Side-chain replacements in a minibinder against a phosphatase-like domain

The target was the beta-lactamase hydrolase-like protein phosphatase-like domain-containing protein from Pseudomonadota, or possibly one domain of it.

Target sequence: MQNILYLCILITIIPYERRSMQLYWLSDNIGVCDQISPEDVLELSSCGVKSIICNRPDRESGPDQPDADSIGQASKKLGIEFAFHPVESNFQTEQDASEMAKYLCKLPKPIIAYCRSGGRSTALIGLAEQLQFINLQELE

Starting binder sequence: QYEVEIRIDAKIDGKDYEITERERLDVSRKDLRSAVKAAAEEILRRVRAALPPGSTFEIDGAMVFVYPPGSDEPNQLLTILFDPKGRILSVAQ

Structure prediction before any mutation:
């Protein structure tokens, strides 16, 4: 108990709360964000996004998690390509990174990849680059 | 010299948490990745040490935001790669 309070003073540990879409660009053409809603796809379209990759398995969190299909349908209505590449949260494999690299190379840019918080998508892209499946600065 | 925010996303006993620490790292650019790795390892050590026996701790992923001096907006993002046991393998990008 006391160690937890000390950690809260020095290291912030809070329950995850859904917030406004948080978009972070890893390069000019590849970005990541936290869980999006079908309504957020319109905002991404307005920013010029051409493709979305979902790295989050369906039903990973309670009933408030939009299904990947609902995001895909919203994307299709706006002419945005959609790929469903779910990856488990605790570890990304070389095969996961290889499959991600195929999407990153083939899909029209700019691409946004999302998961729950963006961290898993970021790690997956980083692994793909570390394994030399992609060069992030050269994807066009 | 560098101001970084290390954010680790994890499930603790089945619930989602965001674990964050903001740090000032007085290192050169070439040493930034190793300094971030060491800082993230210390965060994980402290969090694991504070959990009750039998608690589960599963890492979802991590993001490292690098901030210019005096800015509220990051200008660089680093990633942390983990092994299957949740140990940090490397810091990339």
């Amino acid at each position: 108990m006391q160690n937890i309070l000390y950690l809260c003073i020095l290291i912030t540990i809070i329950p995850y709360e859904r917030r406004s879409m948080q978009l972070y660009w890893l390069s000019d053409n590849i970005g990541v964000c936290d869980q999006i809603s079908p309504e957020d796809v319109l905002e991404l379209s307005s920013c010029g996004v051409k493709s979305i990759i979902c790295n989050r398995p369906d039903r990973e969190s309670g009933p408030d998690q939009p299904d990947a299909d609902s995001i895909g349908q919203a994307s299709k209505k706006l002419g945005i390509e959609f790929a469903f590449h779910p990856v488990e949260s605790n570890f990304q494999t070389e095969q996961d990174a290889s499959e991600m690299a195929k999407y990153l190379c083939k899909l029209p840019k700019p691409i946004i990849a999302y998961c729950r918080s963006g961290g898993r998508s970021t790690a997956l892209i980083g692994l793909a680059e570390q394994l030399q499946f992609i060069n992030l600065q050269e994807l066009e | 010299q560098y101001e970084v925010e290390i954010r680790i996303d994890a499930k603790i006993d089945g619930k989602d948490y965001e674990i964050t620490e903001r740090e000032r790292l007085d290192v050169s650019r070439k040493d930034l990745r190793s300094a971030v790795k060491a800082a993230a390892e210390e965060i994980l050590r402290r969090v694991r040490a504070a959990l009750p026996p039998g608690s589960t701790f599963e890492i979802d992923g991590a993001m490292v935001f690098v901030y210019p001096p005096g800015s509220d907006e990051p200008n660089q993002l680093l990633t942390i790669l983990f092994d299957p046991k949740g140990r940090i393998l490397s810091v990339a990008q």

All structures and effects on binding described here are a prediction model's presumably reasonable guesses, and none was measured.

Round 1 introduced F82I+D83R in the binder's fourth strand and the following loop, where contacts could not be assigned because the starting design had no reliable placement on the target. The predicted effect was negative, and the starting design remained the parent sequence. The variant's placement was also uncertain, leaving no structural explanation.

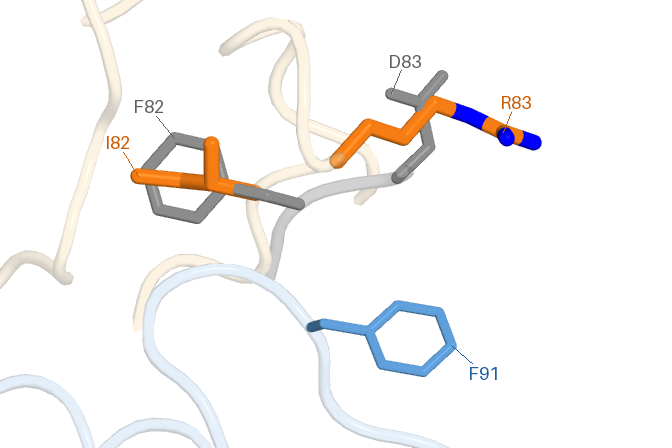
F82I+D83R near target F91, with old side chains in gray, new ones in orange and target residues in blue. These views use one predicted model apiece and draw its polar contacts as dashes; the discussion ignores those that don't recur across predictions.

Round 2 made T79G+P84R in the same strand and loop, again with no known contacts for the old residues. The predicted effect was strongly positive, and this became the parent sequence. The binder now had a defined position, with G79 grazing target helix residues T122 and A123, and R84 lying against target F91. Removing the threonine side chain may have let the sheet approach the helix, while arginine offered a long surface to the aromatic ring; their contributions were not separated.

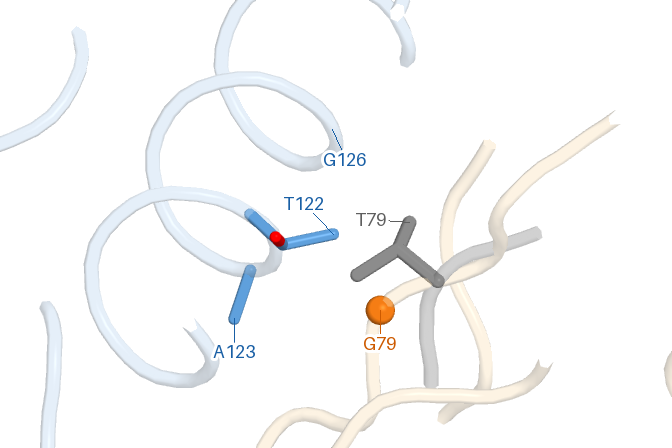
T79G beside target T122, A123 and G126.

In round 3, R7A+R46A shortened a first-strand arginine hydrogen-bonded to the backbone of target S117 and a helix arginine resting on target I11. The predicted effect was neutral, and neither replacement was kept. A7 had no persistent contact, A46 only brushed I11, and binder R84 gained a backbone hydrogen bond to target N90. Neither removed arginine appeared essential.

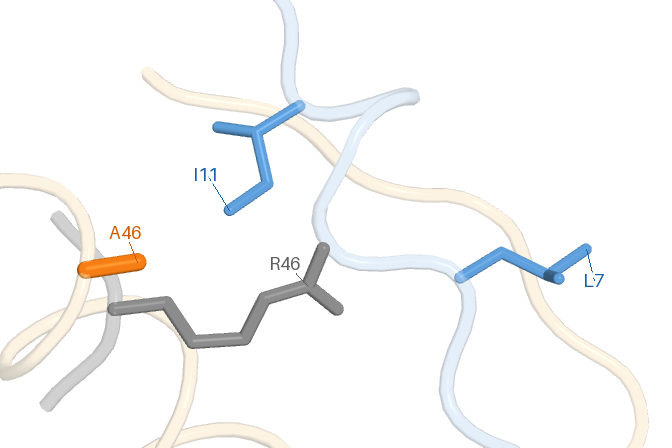
R46A with target L7 and I11.

Round 4 tested I59Y+V91Y. In the third strand, I59 had lightly touched target S89 and N90, as V91 in the fifth had target Q130. A strongly negative predicted effect ruled the pair out. The binder could no longer be placed reliably, perhaps because one or both rings were too bulky.

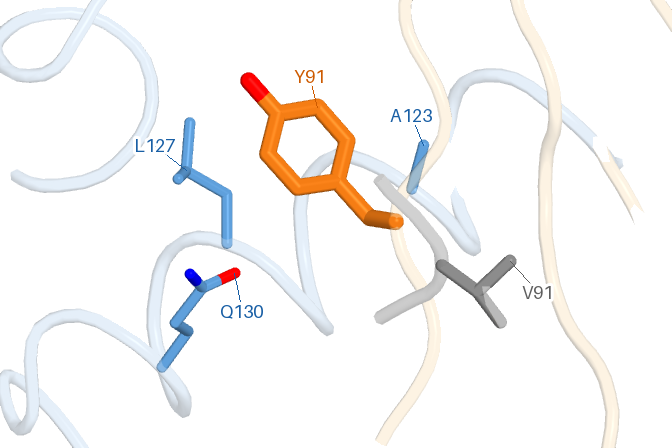
V91Y with target A123, L127 and Q130.

Round 5 combined L51I+I80Y, changing a loop leucine without lasting target contact and a fourth-strand isoleucine that grazed target A123. The predicted effect was negative, so the parent sequence stood. I51 remained unengaged, and Y80 only skimmed target Q92 and A123, apparently adding bulk without useful packing.

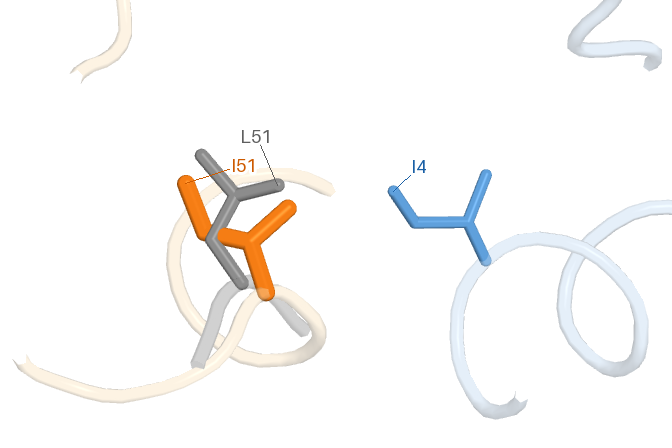
L51I near target I4.

In round 6, F82A+A92M replaced a phenylalanine loosely adjoining target N90 and F91 and a loop alanine seated against target G126. The pair was dropped after a negative predicted effect. M92 packed against G126 and Q130, and binder R84 gained a main-chain hydrogen bond with N90, but A82 lost touch with the target. Losing the ring may have outweighed those gains.

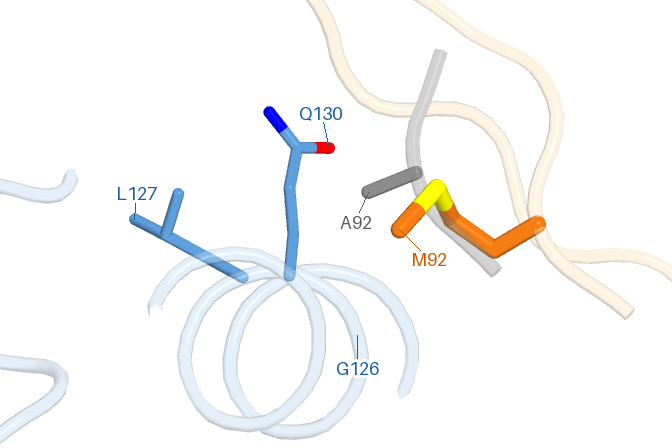
A92M with target G126, L127 and Q130.

Round 7 introduced E21Q+L78H. In the second strand, E21 had packed against target L10 and I11, while L78 in the fourth just reached target T122. The predicted effect was positive, and both entered the parent sequence. Q21 retained I11, and H78 stayed marginal to T122. The contacts explained little, although removing a charge beside hydrophobic residues could have helped.

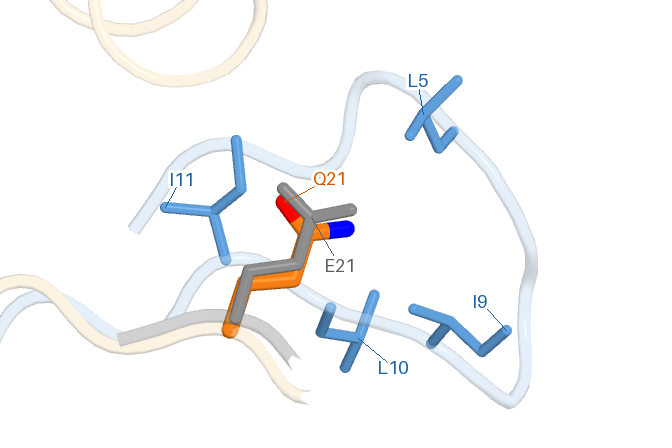
E21Q among target L5, I9, L10 and I11.

Round 8 made R46K+I59A+D60E. R46 had rested on target I11 and I59 on target N90, while third-strand D60 formed salt bridges with target R116 and R120, near the target's own E60. Together they had a negative predicted effect and were discarded. K46 kept I11, but A59 only brushed N90. The new glutamate retained its R116 bridge and hydrogen-bonded to target S89, but lost R120. Either the longer acid or the reduced packing at position 59 may have been responsible.

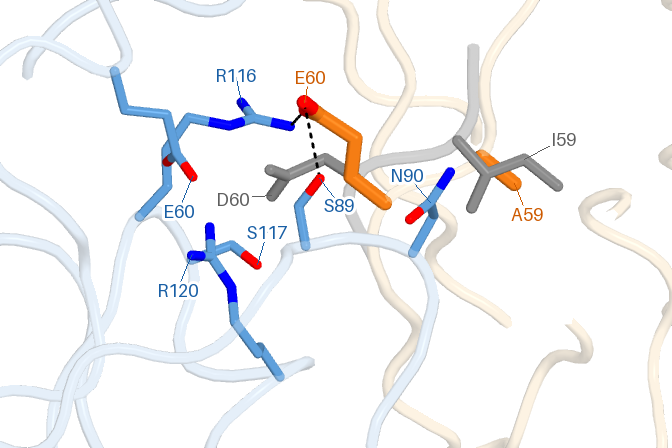
I59A+D60E with target E60, S89, N90, R116, S117 and R120.

In round 9, R46V+L81V changed the arginine on target I11 and a fourth-strand leucine lying against target A123 and L127. The predicted effect was negligible, leaving the parent sequence unchanged. V46 packed against target Y6 and I11, whereas V81 only grazed target Q92, A123 and L127. Both sites may have tolerated valine, or a gain at one offset a loss at the other.

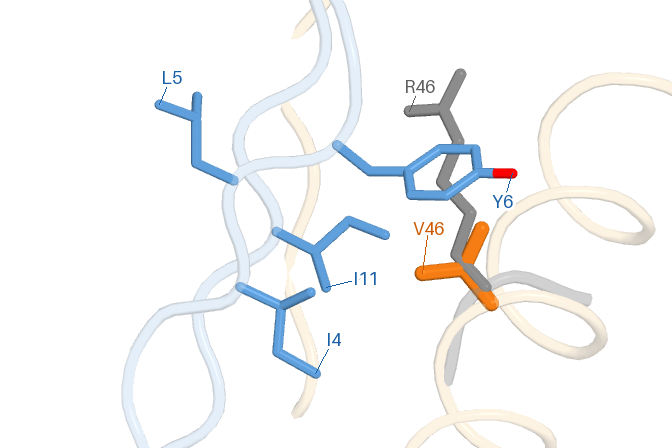
R46V with target I4, L5, Y6 and I11.

Round 10 tested D60S+R84K. D60 had paired with target R116 and R120, and R84 by now bridged to target E88 as well as covering F91. The predicted effect proved negative, and the pair was set aside. S60 made only glancing contact with target S89, R116 and R120, and K84 kept F91 but not E88. The lost salt bridges were a plausible cause.

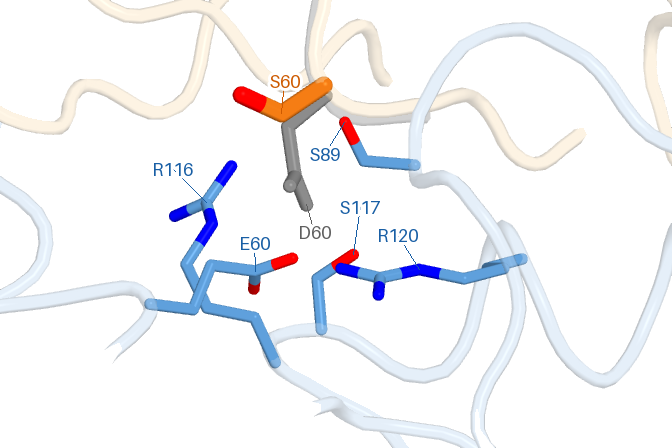
D60S with target E60, S89, R116, S117 and R120.

Round 11 brought Y17N+L81F, replacing a second-strand tyrosine spread across target I13, I14 and P15, and the leucine on target A123 and L127. The predicted effect was strongly negative, and neither was retained. N17 no longer packed against P15, while F81 kept the leucine's partners. A small amide probably covered the hydrophobic target strand poorly, though phenylalanine may also have crowded the helix.

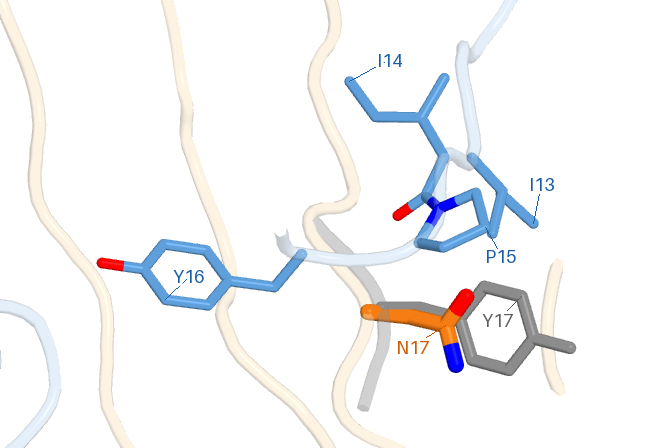
Y17N along target I13, I14, P15 and Y16.

In round 12, R46K+D60K+M63V altered the arginine on target I11, the aspartate paired with target R116 and R120, and a third-strand methionine contacting target Y24, G118 and G119. This set was rejected for a strongly negative predicted effect. K46 preserved its contact, but K60 formed no salt bridges, V63 kept only G119, and binder L77 lost target T122. A positive charge beside arginines and a shorter hydrophobic side chain were both likely costs.

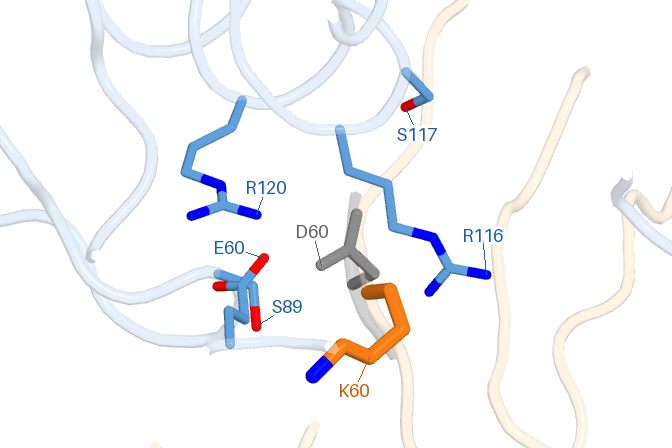
D60K with target E60, S89, R116, S117 and R120.

Round 13 combined L77S+L81F in the fourth strand, where L77 had nestled against target Y24, L26 and T122, and L81 against target A123 and L127. The parent sequence stayed, as the predicted effect was strongly negative. No dependable binding position emerged. Serine presumably suited the hydrophobic patch poorly, but L81F had now accompanied two large losses and was also suspect.

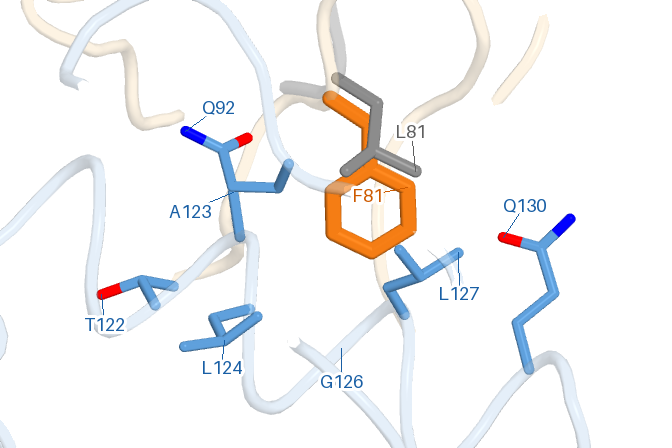
L81F with target Q92, T122, A123, L124, G126, L127 and Q130.

Round 14 made D16N+A62L. In the second strand, D16 had shared a main-chain hydrogen bond with target Y16, and A62 in the third had grazed target G119. The predicted effect was large and negative, and both were dropped. N16 kept its bond and packed against target R116, while L62 remained peripheral. These contacts did not explain the loss; leucine may have strained the binder's own fold.

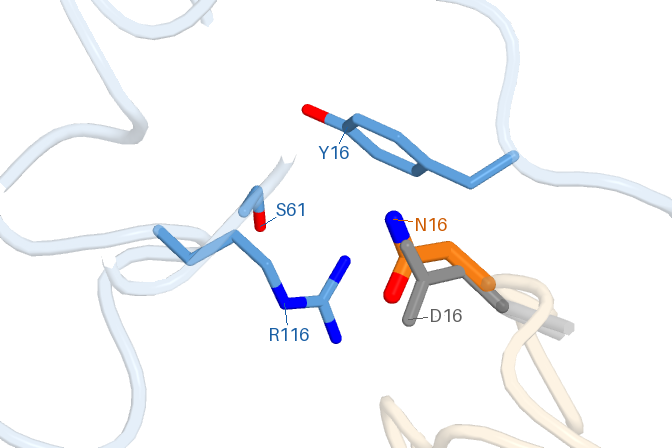
D16N with target Y16, S61 and R116.

Round 15 introduced D9N+T20S+L77V. First-strand D9 had hydrogen-bonded to target S117, second-strand T20 had paired with the backbone of target T12, and L77 had contacted target Y24, L26 and T122. With a positive predicted effect, all three joined the parent sequence. The hydrogen bonds persisted, V77 kept Y24 and L26, and binder V47 gained target L7. Target R19 lost both its salt bridge to binder E18 and its unfavorable proximity to binder R7. Valine apparently preserved enough hydrophobic contact, but no single replacement could be credited.

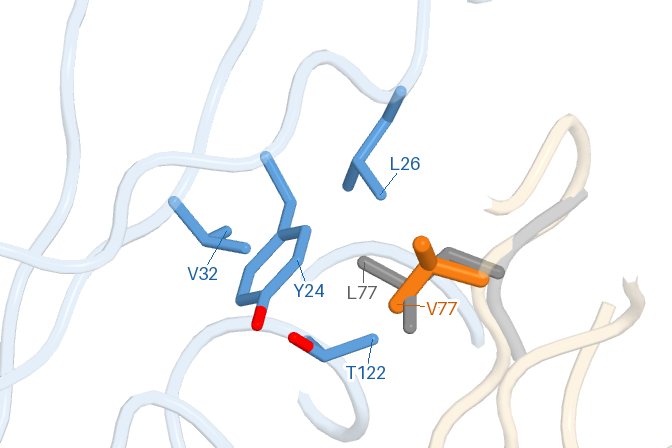
L77V with target Y24, L26, V32 and T122.

In round 16, P74A+H78E+F82L replaced a loop proline lying on target Y24, the histidine near target T122 and the phenylalanine near target N90 and F91. The predicted effect was strongly negative, and none was carried forward. A74 left Y24, E78 still skimmed T122, and L82 packed against N90. Despite some new contacts elsewhere, the losses included the bridge from binder R84 to target E88. Removing the proline may have cost both ring packing and loop rigidity, although the other replacements could share the blame.

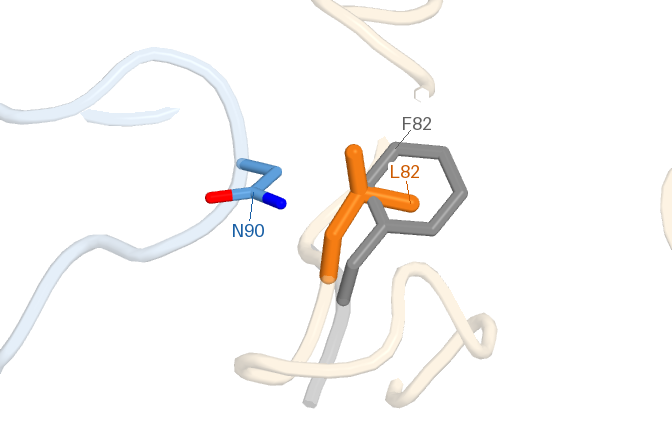
F82L beside target N90.

Round 17 tested I19V+I80L, where second-strand I19 had rested on target I13 and I80 had brushed target A123. The predicted effect was essentially nil, and the parent sequence was retained. Both new residues reproduced the old contacts, suggesting that similar aliphatic side chains were interchangeable here.

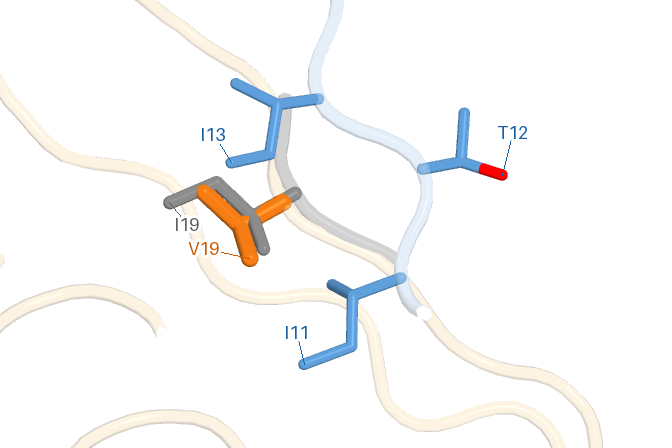
I19V with target I11, T12 and I13.

Round 18 made R7K+F82W, at which point R7 only lightly touched target Y24, and F82 target N90 and F91. A strongly negative predicted effect excluded the pair. K7 still grazed Y24, while W82 packed against target N90 and Q92. Because alanine had seemed tolerable at position 7, tryptophan was the likelier cause, perhaps through excess bulk.

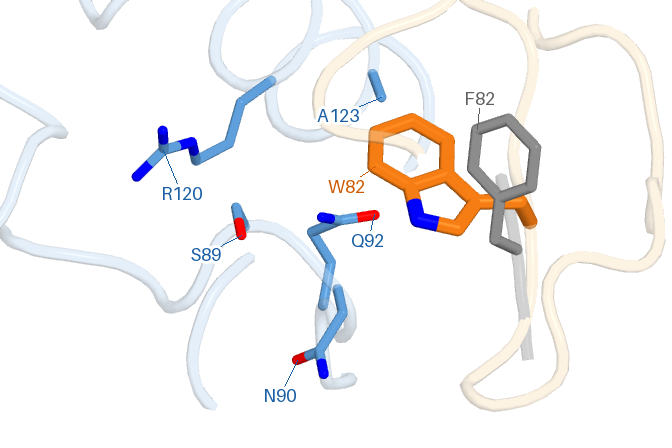
F82W with target S89, N90, Q92, R120 and A123.

In round 19, G61S+Q93N changed a third-strand glycine that just reached target S89 and the terminal glutamine, which made a backbone hydrogen bond to target Q130. The predicted effect was positive, and both were adopted. N93 kept that bond, while S61 hydrogen-bonded to target S117 and packed against G119. Binder E18 regained its bridge to target R19, and binder D60 paired with the backbone of target N90. Serine may have filled a small polar gap, though it was not tested alone.

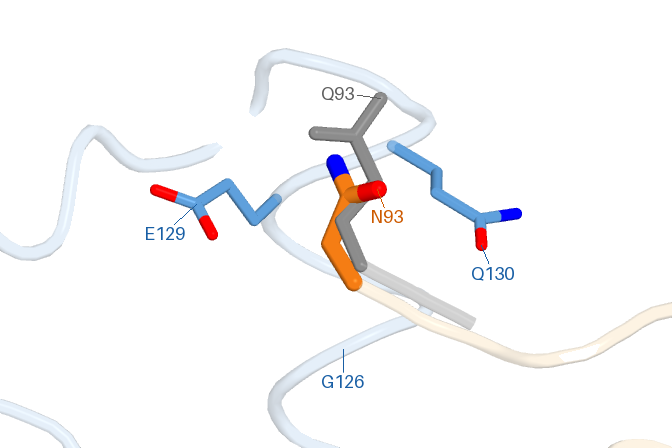
Q93N with target G126, E129 and Q130.

The best design came from round 19 and carried D9N+T20S+E21Q+G61S+L77V+L78H+T79G+P84R+Q93N. Relative to the start, the predicted effect was strongly positive, and the interface was modelled with confidence.

Final binder sequence: QYEVEIRINAKIDGKDYEISQRERLDVSRKDLRSAVKAAAEEILRRVRAALPPGSTFEIDSAMVFVYPPGSDEPNQVHGILFDRKGRILSVAN

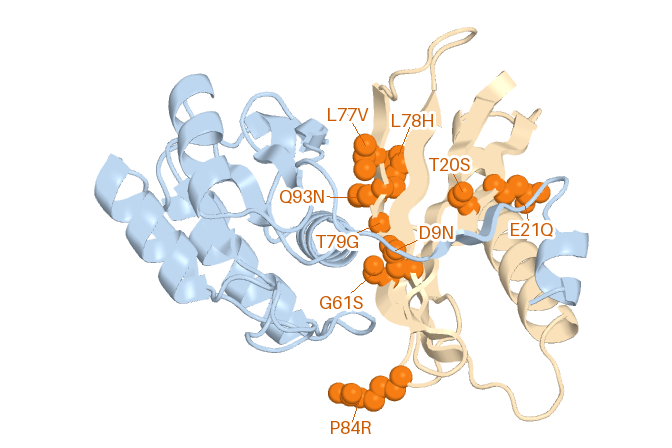
The final complex, with the target in pale blue, the binder in pale orange and side chains that differ from the start as orange spheres.

The predictions favored a binder whose second strand paired with target T12, I14 and Y16 through the backbones of S20, E18 and D16. Alongside it, aromatic Y17 and aliphatic I19 covered the target's I13 to P15 stretch, and neutral Q21 met target L10 and I11. Binder I43 and R46 also rested on I11, although position 46 did not seem to need its charge. Hydrophobic side chains of moderate size suited the neighboring surface, with binder P74 and V77 joining F65 on target Y24, M63 on target G118 and G119, and L81 on target A123 and L127. Glycine at position 79, facing the target helix, and arginine at 84, beside target E88 and F91, together accompanied the first reliable placement. Near target R116 and S117, the favored binder residues were short and polar: aspartate at 60 for a salt bridge, and asparagine at 9 and serine at 61 for hydrogen bonds.

The predictions disfavored designs that lengthened, neutralized or reversed the charge of binder D60, put small polar residues at 17 or 77, or trimmed M63 or P74. They also disfavored those with added bulk at 59, 62, 80, 81 or 91, and every design that replaced F82, despite its marginal target contact. Since replacements always came in groups, these preferences for individual positions remained inferences.